Editing an antibody Fv against Paenibacillus Hfq

The target is Hfq from Paenibacillus, a bacterial RNA chaperone. The site is a patch of strands and loops, and the binder is an antibody Fv with a heavy chain (HC) and a light chain (LC).

Target sequence: MVRIKVQEHFLNQLVSEKMMVTLITKNGVRMQGTITCFDTYSILLQTDLKSNLINKAAISTIVPSKRVSLSNHNDRGNTTN

Starting design: VH: QVQLQQSGPGLVKPSGTLSLTCAVSGASISDGHAWSWVRQSPGRGLEWIGGIEYGEDPLYSPSLKSRVTMSVDQPKNQFSLHLTSVTAADTAVYYCARSKNFLTYWGQGTLVTVSS VL: DIQLTQSPSSLSVSVGDRVTITCRASQAIYNALAWYQQKPGKAPKLLLYAADNLASGVPSRFSGSGSGTDFTLTISSLQPEDFATYYCQHNYDGVFFGGGTKVEIK

Predicted structure:
């Protein structure tokens, strides 16, 4: 099965850098934390007081706190020109 | 710079209510992060009491949940702790803290003694 | 509840020593672990978060490792200002602290 390569590369980078993100659900709930891990259907988001298992289908947007750097890796969604 | 300034009485009678307030400057109390109370005693070390996360519903330590209430006063940019039915075991230094993923900013600490 | 067990409870060491402190969680917590330093009369100070990420302004002689249940704080060469009590803390399901490790001058 072919998976969406861009999504996996982006999420893998967020996990490896332990980057703070803002996760926005489709009904407008905003959550701040770091992505601990993920699978095909779910993301584990560590917020200030607990871990949250969030269905990817409920997610509208993931906003990283910093620029996601992909330039030092092979094909993990590299966006440098 | 975020600063947390604590206030409240340092002496409480047994069976009374411990009440503390934390005033926040340099950040809004409603900025989307959790605001916590932590205490420290010689017999228990550091113990998290509770925090307000995700817009308003507090999360309390299971061991204290029946006796603890936390609240936010958004106009004053403050949050508060109330612990009821106190005993000598509640004697501790109490800290307020701001969580930005982890406890990054701490108040100065308030020694509260429970004594007859 | 997920408990954290620190060891040792105290260490007697000299300036320049390599110090290792361990923290064990009673259940897997992935990397949801932080380390704090506390000096007498002061509030705790964050050293490391997410098991191995150095907090801003913390010297590089501090490092962390581990995931799941077993975590380690290492001070590569102890300095005079590093005599303190160290705590681990998780925020995986609620917030819990370890019992602390007092690092004292020998």
């Amino acid at each position: 099965m072919v998976r969406i390569k861009v999504q996996e590369h982006f999420l893998n980078q967020l996990v490896s850098e332990k980057m703070m993100v803002t996760l926005i659900t489709k009904n407008g709930v905003r959550m701040q934390g770091t992505i601990t891990c993920f699978d095909t259907y779910s993301i584990l988001l560590q917020t200030d007081l607990k871990s949250n298992l969030i269905n990817k289908a409920a997610i509208s947007t993931i906003v990283p706190s910093k620029r996601v750097s992909l330039s030092n890796h092979n094909d993990r969604g590299n966006t440098t020109n | 710079q975020v600063q947390l300034q604590q206030s409240g009485p340092g002496l409480v009678k047994p069976s009374g209510t411990l009440s503390l307030t934390c005033a926040v400057s340099g950040a809004s109390i409603s900025d989307g992060h959790a605001w916590s109370w932590v205490r420290q005693s010689p017999g228990r070390g550091l113990e998290w009491i509770g925090g307000i996360e995700y817009g308003e519903d507090p999360l309390y330590s299971p061991s204290l949940k029946s006796r603890v209430t936390m609240s936010v006063d958004q106009p004053k940019n403050q949050f508060s702790l109330h612990l009821t039915s106190v005993t000598a075991a509640d004697t501790a230094v109490y800290y307020c803290a701001r969580s930005k993923n982890f406890l990054t900013y701490w108040g100065q600490g308030t020694l509260v003694t429970v004594s007859s | 509840d997920i408990q954290l067990t620190q060891s040792p409870s105290s260490l007697s060491v000299s300036v320049g020593d390599r110090v290792t402190i361990t923290c064990r969680a009673s259940q897997a917590i992935y990397n949801a672990l932080a380390w704090y330093q506390q000096k007498p009369g002061k509030a705790p100070k964050l050293l490391l978060y997410a098991a191995d990420n150095l907090a801003s302004g913390v010297p590089s002689r501090f490092s962390g490792s581990g995931s799941g249940t077993d975590f380690t704080l290492t001070i590569s060469s102890l300095q005079p200002e590093d005599f303190a009590t160290y705590y681990c803390q998780h925020n995986y399901d609620g917030v819990f602290f370890g019992g602390g490790t007092k690092v004292e001058i020998k």

On the target, the site takes in Q32, T34, T36, C37, L44, Q46 and S51 in strands, and K18, M20, T47, D48, L49 and K50 in loops. Binder residues carry an HC or LC label, and numbering runs sequentially along each chain, with no antibody scheme. All structures and binding effects here come from computation, and none is measured. Each mutant is compared with its parent, the best design up to that point.

The first mutant is HC A34H/LC V95L. HC A34, in CDR-H1, hydrogen bonds through its backbone to target D48 and rests against D48 and L49, while LC V95, in CDR-L3, also touches target L49. In summary, the pair is a large predicted setback. The mutant cannot be placed reliably on the target. Larger side chains may crowd the loop around target L49, though either edit could be responsible.

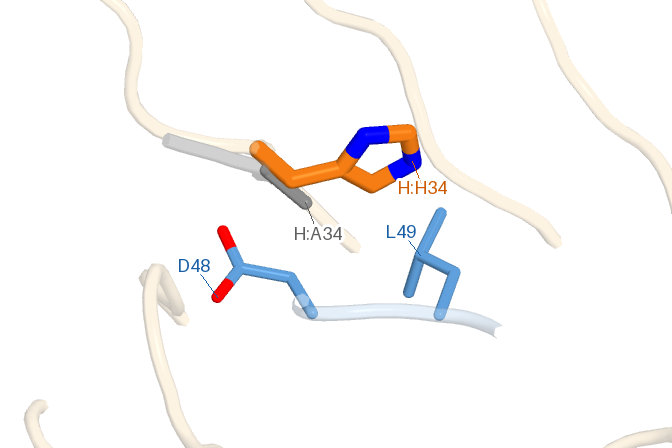
HC A34H is laid onto the parent's pose, with the old side chain gray, the new one orange, and target D48 and L49 blue. In every panel, a dashed line is a polar contact in that particular model; the text counts only contacts that most of the models share.

Next is HC S99T/LC Y92D. HC S99, in CDR-H3, sits against target D48, and LC Y92, in CDR-L3, lies against target S51 and pairs with it backbone to backbone. Modeling suggests that the binder loses a great deal of affinity. No dependable complex emerges. Swapping a ring for a short acid could cost packing, and threonine's branch could be awkward, but the effects cannot be separated.

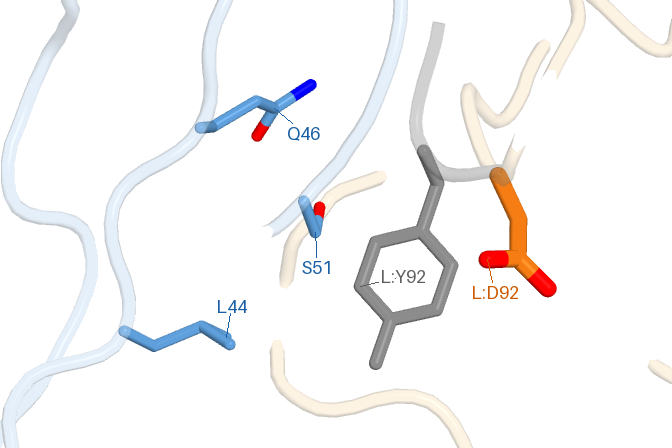
LC Y92D is shown with target L44, Q46 and S51.

HC S36R changes a CDR-H1 serine that only grazes target L49. With it in place, predicted binding falls sharply. The binding geometry becomes uncertain, and my inference is that a long, charged side chain does not fit so near that leucine.

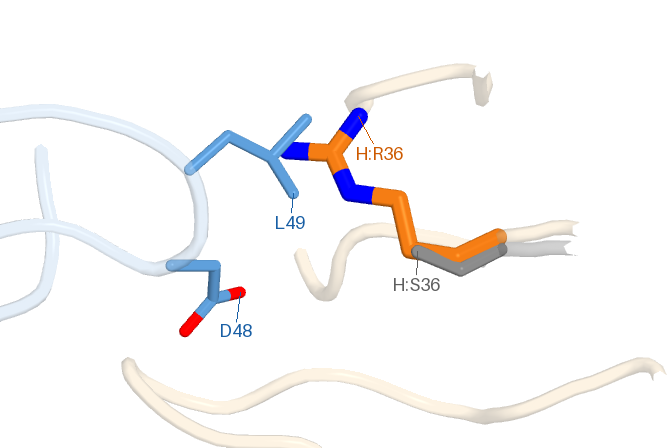
HC S36R is laid onto the parent's pose beside target D48 and L49.

In HC E53L/LC N91Y, the CDR-H2 glutamate starts with no lasting target contact. LC N91, in CDR-L3, hydrogen bonds to target Q46 and the backbones of T47, D48 and K50, and leans on Q46 and D48. The computed verdict is greatly reduced binding, with no trustworthy placement. I suspect the loss of the asparagine's polar network, although this pair does not isolate it.

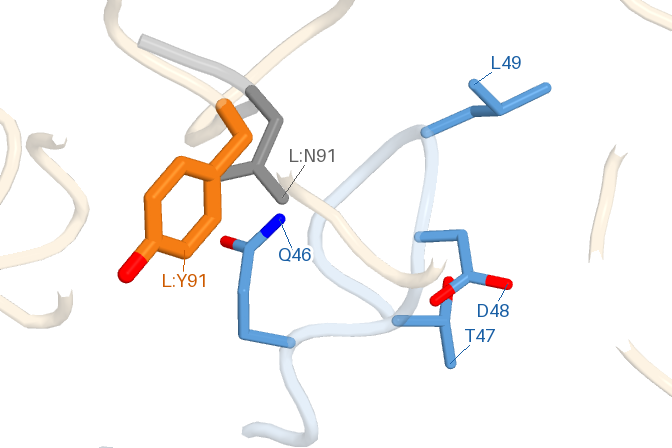
LC N91Y is laid onto the parent's pose with target Q46, T47, D48 and L49.

HC L59T/LC N31Q replaces a CDR-H2 leucine that nestles against target L49 and a CDR-L1 asparagine that brushes target K18 and T36. With these introduced, modelled affinity drops steeply. The complex is too uncertain to read contacts from. Threonine may cover target L49 less well than leucine does, but the glutamine could also contribute.

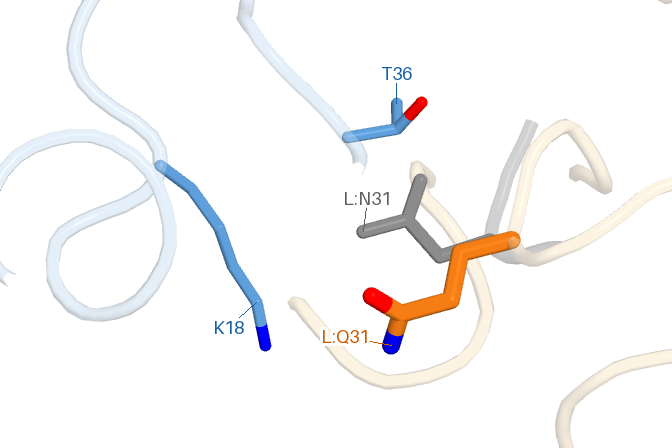
LC N31Q appears alongside target K18 and T36.

LC N53I/Y92F edits the CDR-L2 asparagine lying against target K18 and the tyrosine at target S51. The model estimates that the pair boosts binding, so it becomes the parent. Both new residues keep the old contacts. Elsewhere, HC E53 and HC E56 gain salt bridges to target K50, HC E53 hydrogen bonds to the backbone of target D48, and LC A50 stops packing against target K18. Isoleucine may suit the lysine's hydrocarbon stem, and the tyrosine hydroxyl looks dispensable, but neither edit can take the credit alone.

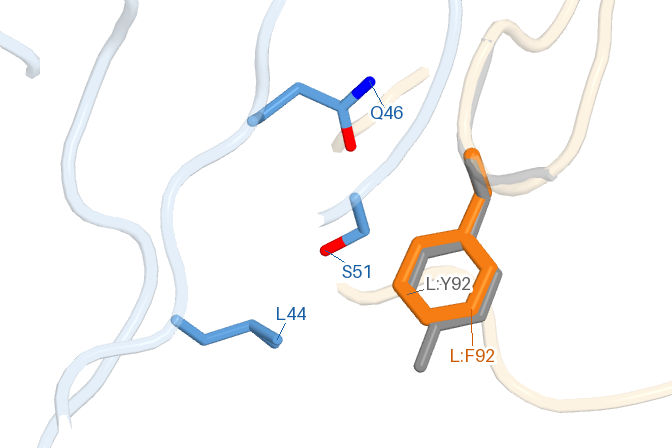
LC Y92F is drawn with target L44, Q46 and S51.

HC K100I/LC A32N changes a CDR-H3 lysine in faint contact with target M20 and D48, and a CDR-L1 alanine resting on target Q46. In short, this is a neutral change in the prediction, and the parent stays. LC N32 keeps the packing and adds hydrogen bonds to target T36 and Q46. Some packing appears elsewhere too, but HC E53 loses its bonds to the backbones of target D48 and L49, so gains and losses may cancel.

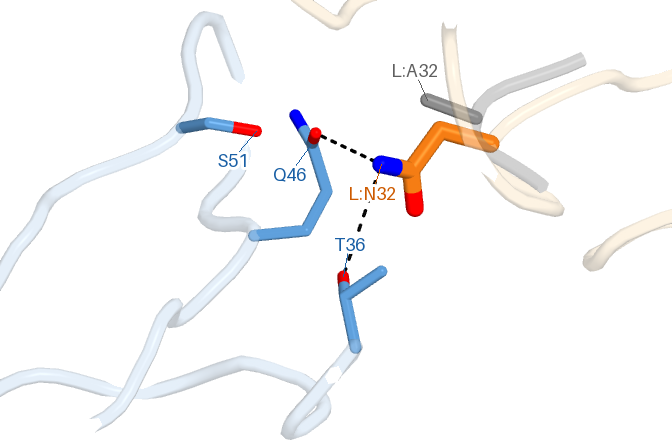
LC A32N is shown with target T36, Q46 and S51.

HC S36G/LC D52W takes the serine at the fringe of target L49 and a CDR-L2 aspartate that forms a salt bridge with target K18. Modeling suggests a large loss of affinity. No convincing arrangement is found. Replacing the lysine's charge partner with a bulky ring is a plausible cause, though glycine could also loosen CDR-H1.

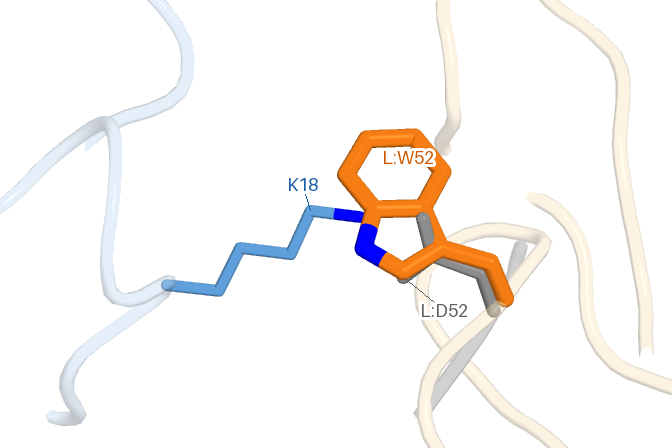
LC D52W is laid onto the parent's pose next to target K18.

HC N101S edits a CDR-H3 residue that lies against target M20 and hydrogen bonds through its backbone to target D48. With serine in place, predicted binding falls. The backbone bond survives but the methionine contact goes, probably because serine is too short to reach.

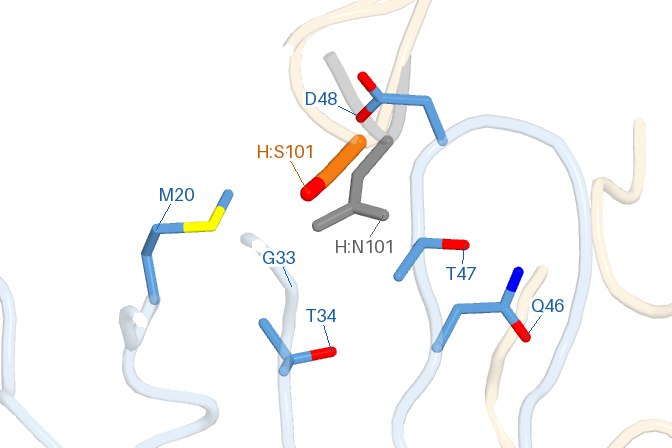
HC N101S is shown among target M20, G33, T34, Q46, T47 and D48.

HC E53D shortens a glutamate that, in this parent, hydrogen bonds to target T47 and the backbones of D48 and L49, touches L49 and forms a salt bridge with K50. The computed verdict is essentially unchanged binding, and the edit is not kept. The aspartate has no persistent target contact, HC E56 also loses its bridge to target K50, and HC H33 gains packing against target D48. The glutamate's bonds may be worth little once the cost of shedding water is paid.

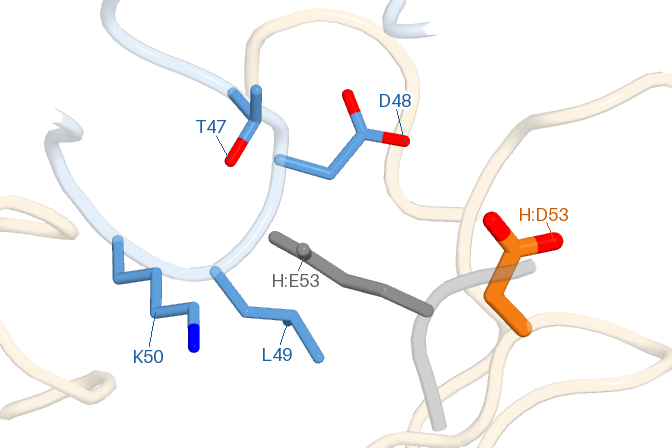
HC E53D appears with target T47, D48, L49 and K50.

LC N91F changes just the asparagine that now hydrogen bonds to target Q46 and the backbones of D48 and K50. With phenylalanine introduced, expected affinity plunges, and the binder has no well-defined position. The ring is bulkier and cannot replace the amide's hydrogen bonds. Together with the earlier tyrosine mutant, this suggests a need for a compact polar side chain.

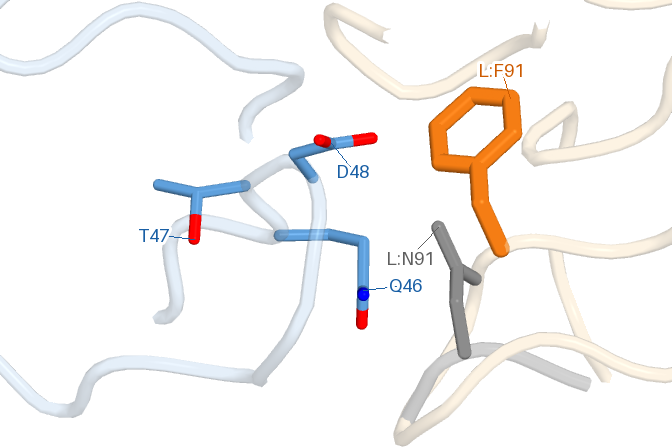
LC N91F is drawn with target Q46, T47 and D48.

LC F92H swaps the ring that lies against target S51, at a position also joined to it backbone to backbone. The model estimates that this greatly diminishes binding. Histidine keeps the backbone bond but loses the packing, while LC N91 picks up contact with target D48. A larger, less polar ring seems to matter, which fits tyrosine and phenylalanine both serving here and the aspartate-containing mutant faring badly.

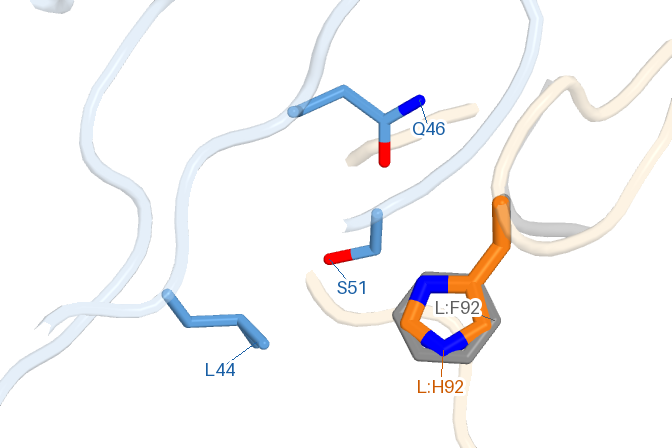
LC F92H is shown beside target L44, Q46 and S51.

LC A50D puts an acid at a CDR-L2 position whose backbone hydrogen bonds to target K18. The prediction amounts to a major setback. The aspartate touches target T36, and the bond to K18 is gone. An acid near a lysine sounds attractive, but the extra size and charge, close to LC D52, may disturb how this loop meets it.

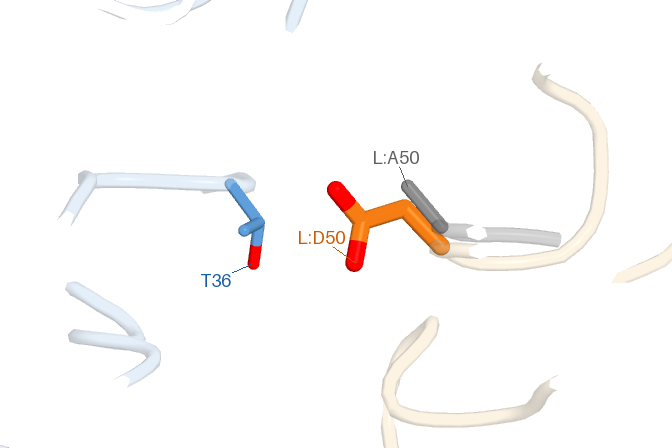
LC A50D is shown with target T36, with the parent laid onto the mutant's pose.

HC N101R returns to the asparagine that touches target M20 and bonds through its backbone to D48. Modeling suggests that the binder gains affinity, and this mutant becomes the parent. Arginine keeps both contacts and adds a hydrogen bond to the backbone of target K18. LC N91 also gains packing against target D48, and LC F92 a further backbone bond to target S51. Reach is the likely explanation: serine falls short of the methionine, whereas arginine can lie along it and offer a polar tip beyond.

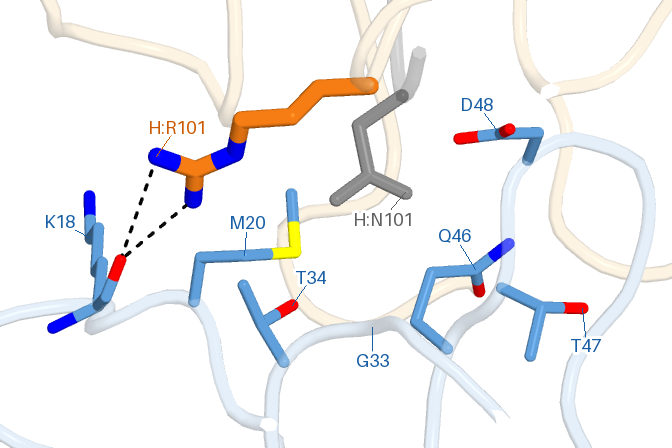
HC N101R is shown among target K18, M20, G33, T34, Q46, T47 and D48.

HC E53Y replaces the glutamate that bonds along target T47, D48 and L49 and pairs with the charge of K50. With tyrosine in place, predicted binding rises, and the edit is carried forward. HC Y53 hydrogen bonds to the side chain and backbone of target D48 and lies against D48 and L49. HC D31 gains a backbone bond to target Q32, and HC H33 settles against Q32 and D48. Both acids' bridges to target K50 go, as do the contacts of HC W48 with target L49 and HC S99 with target D48. Since aspartate also gives up those bridges at no clear cost, a hydrogen-bonding ring probably offers this loop more than a charge does.

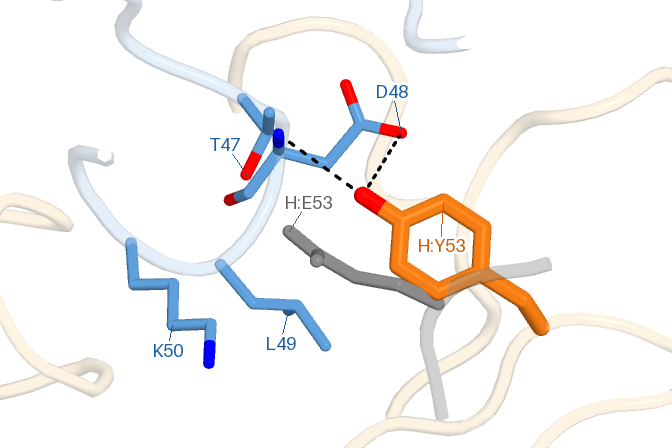
HC E53Y is drawn with target T47, D48, L49 and K50.

LC G94H adds a side chain to a CDR-L3 glycine that pairs backbone to backbone with target L49. The modelled verdict is about the same binding, so the parent stays. The backbone bond persists and HC W48 regains contact with target L49, but the histidine ring appears to find no partner.

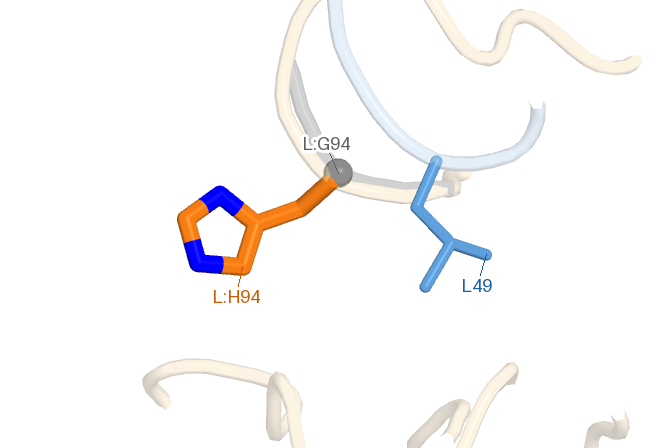
LC G94H appears next to target L49.

LC N31G removes the side chain that skims target K18 and T36. With glycine introduced, computed affinity holds roughly steady, and the edit is left behind. Glycine makes no consistent contact, suggesting that the asparagine contributes little. That does not tell us whether the longer glutamine tried earlier is tolerated.

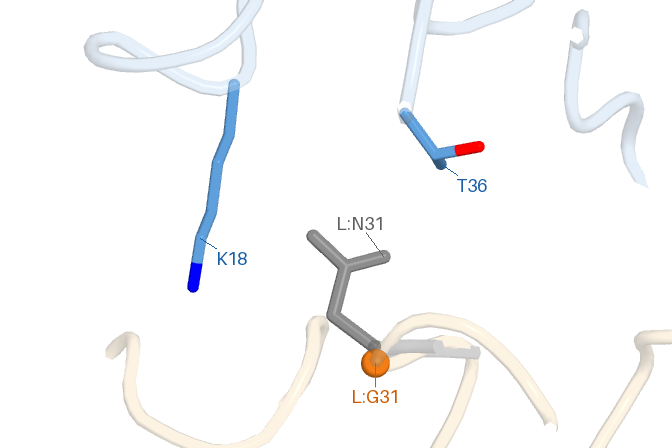
LC N31G is shown with target K18 and T36.

LC G94R puts a long, positive side chain on the glycine bonded to the backbone of target L49. The model estimates no real change in binding, and the parent is retained. As with histidine, only the backbone bond is seen, so this position probably works through its main chain.

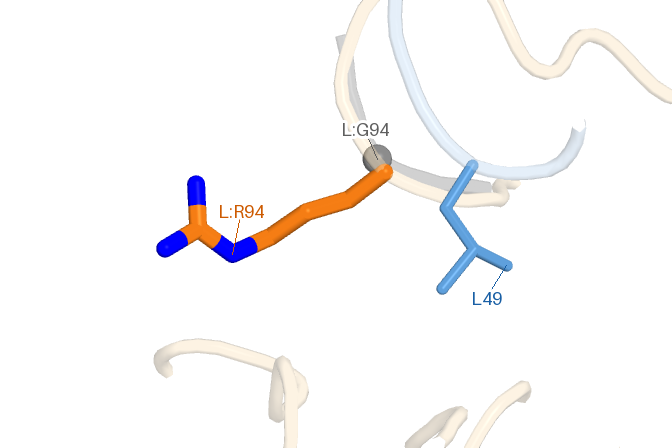
LC G94R is drawn beside target L49.

The best design overall carries HC E53Y/N101R and LC N53I/Y92F. It is predicted to bind far better than the starting design, and its interface is modelled with confidence.

Final design: VH: QVQLQQSGPGLVKPSGTLSLTCAVSGASISDGHAWSWVRQSPGRGLEWIGGIYYGEDPLYSPSLKSRVTMSVDQPKNQFSLHLTSVTAADTAVYYCARSKRFLTYWGQGTLVTVSS VL: DIQLTQSPSSLSVSVGDRVTITCRASQAIYNALAWYQQKPGKAPKLLLYAADILASGVPSRFSGSGSGTDFTLTISSLQPEDFATYYCQHNFDGVFFGGGTKVEIK

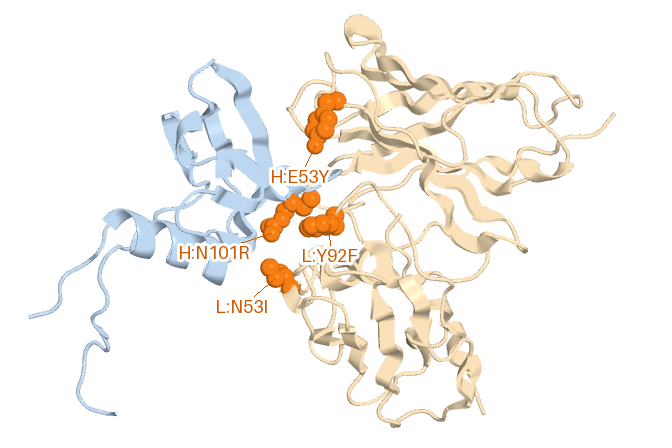
The whole final complex is shown with the target pale blue, the binder pale orange, and side chains that differ from the start as orange spheres.

For this target, the predictions favor a binder that surrounds the stretch from Q46 to S51. Target D48 takes hydrogen bonds from HC H33, HC Y53 and the backbones of HC A34 and HC R101, while target L49 is covered by HC A34, HC Y53 and HC L59. The preferred side chains are a compact amide at LC 91, a largely nonpolar aromatic ring at LC 92, a hydrogen-bonding ring at HC 53, and a long donor at HC 101 that spans target M20 to reach the K18 backbone.

Around that core, the favored design meets target K18 with a small residue at LC 50, an acid at LC 52 and isoleucine at LC 53, though the latter two are only edited in pairs. LC Y30 covers target T36, C37 and L44, and the CDR-H1 backbone holds target Q32, contacts that no edit tests directly. LC 94 accepts histidine or arginine, and LC 31 can do without its side chain.

The predictions argue against a ring at LC 91, histidine at LC 92, an acid at LC 50, arginine at HC 36 and shortening HC 101. Paired edits also suggest caution with bulk at HC 34 or LC 95 and with more polarity at HC 59. Added hydrogen bonds or salt bridges to target K50 do not by themselves promise better predicted binding, which tends to follow side chains that combine close packing with well-placed polar groups.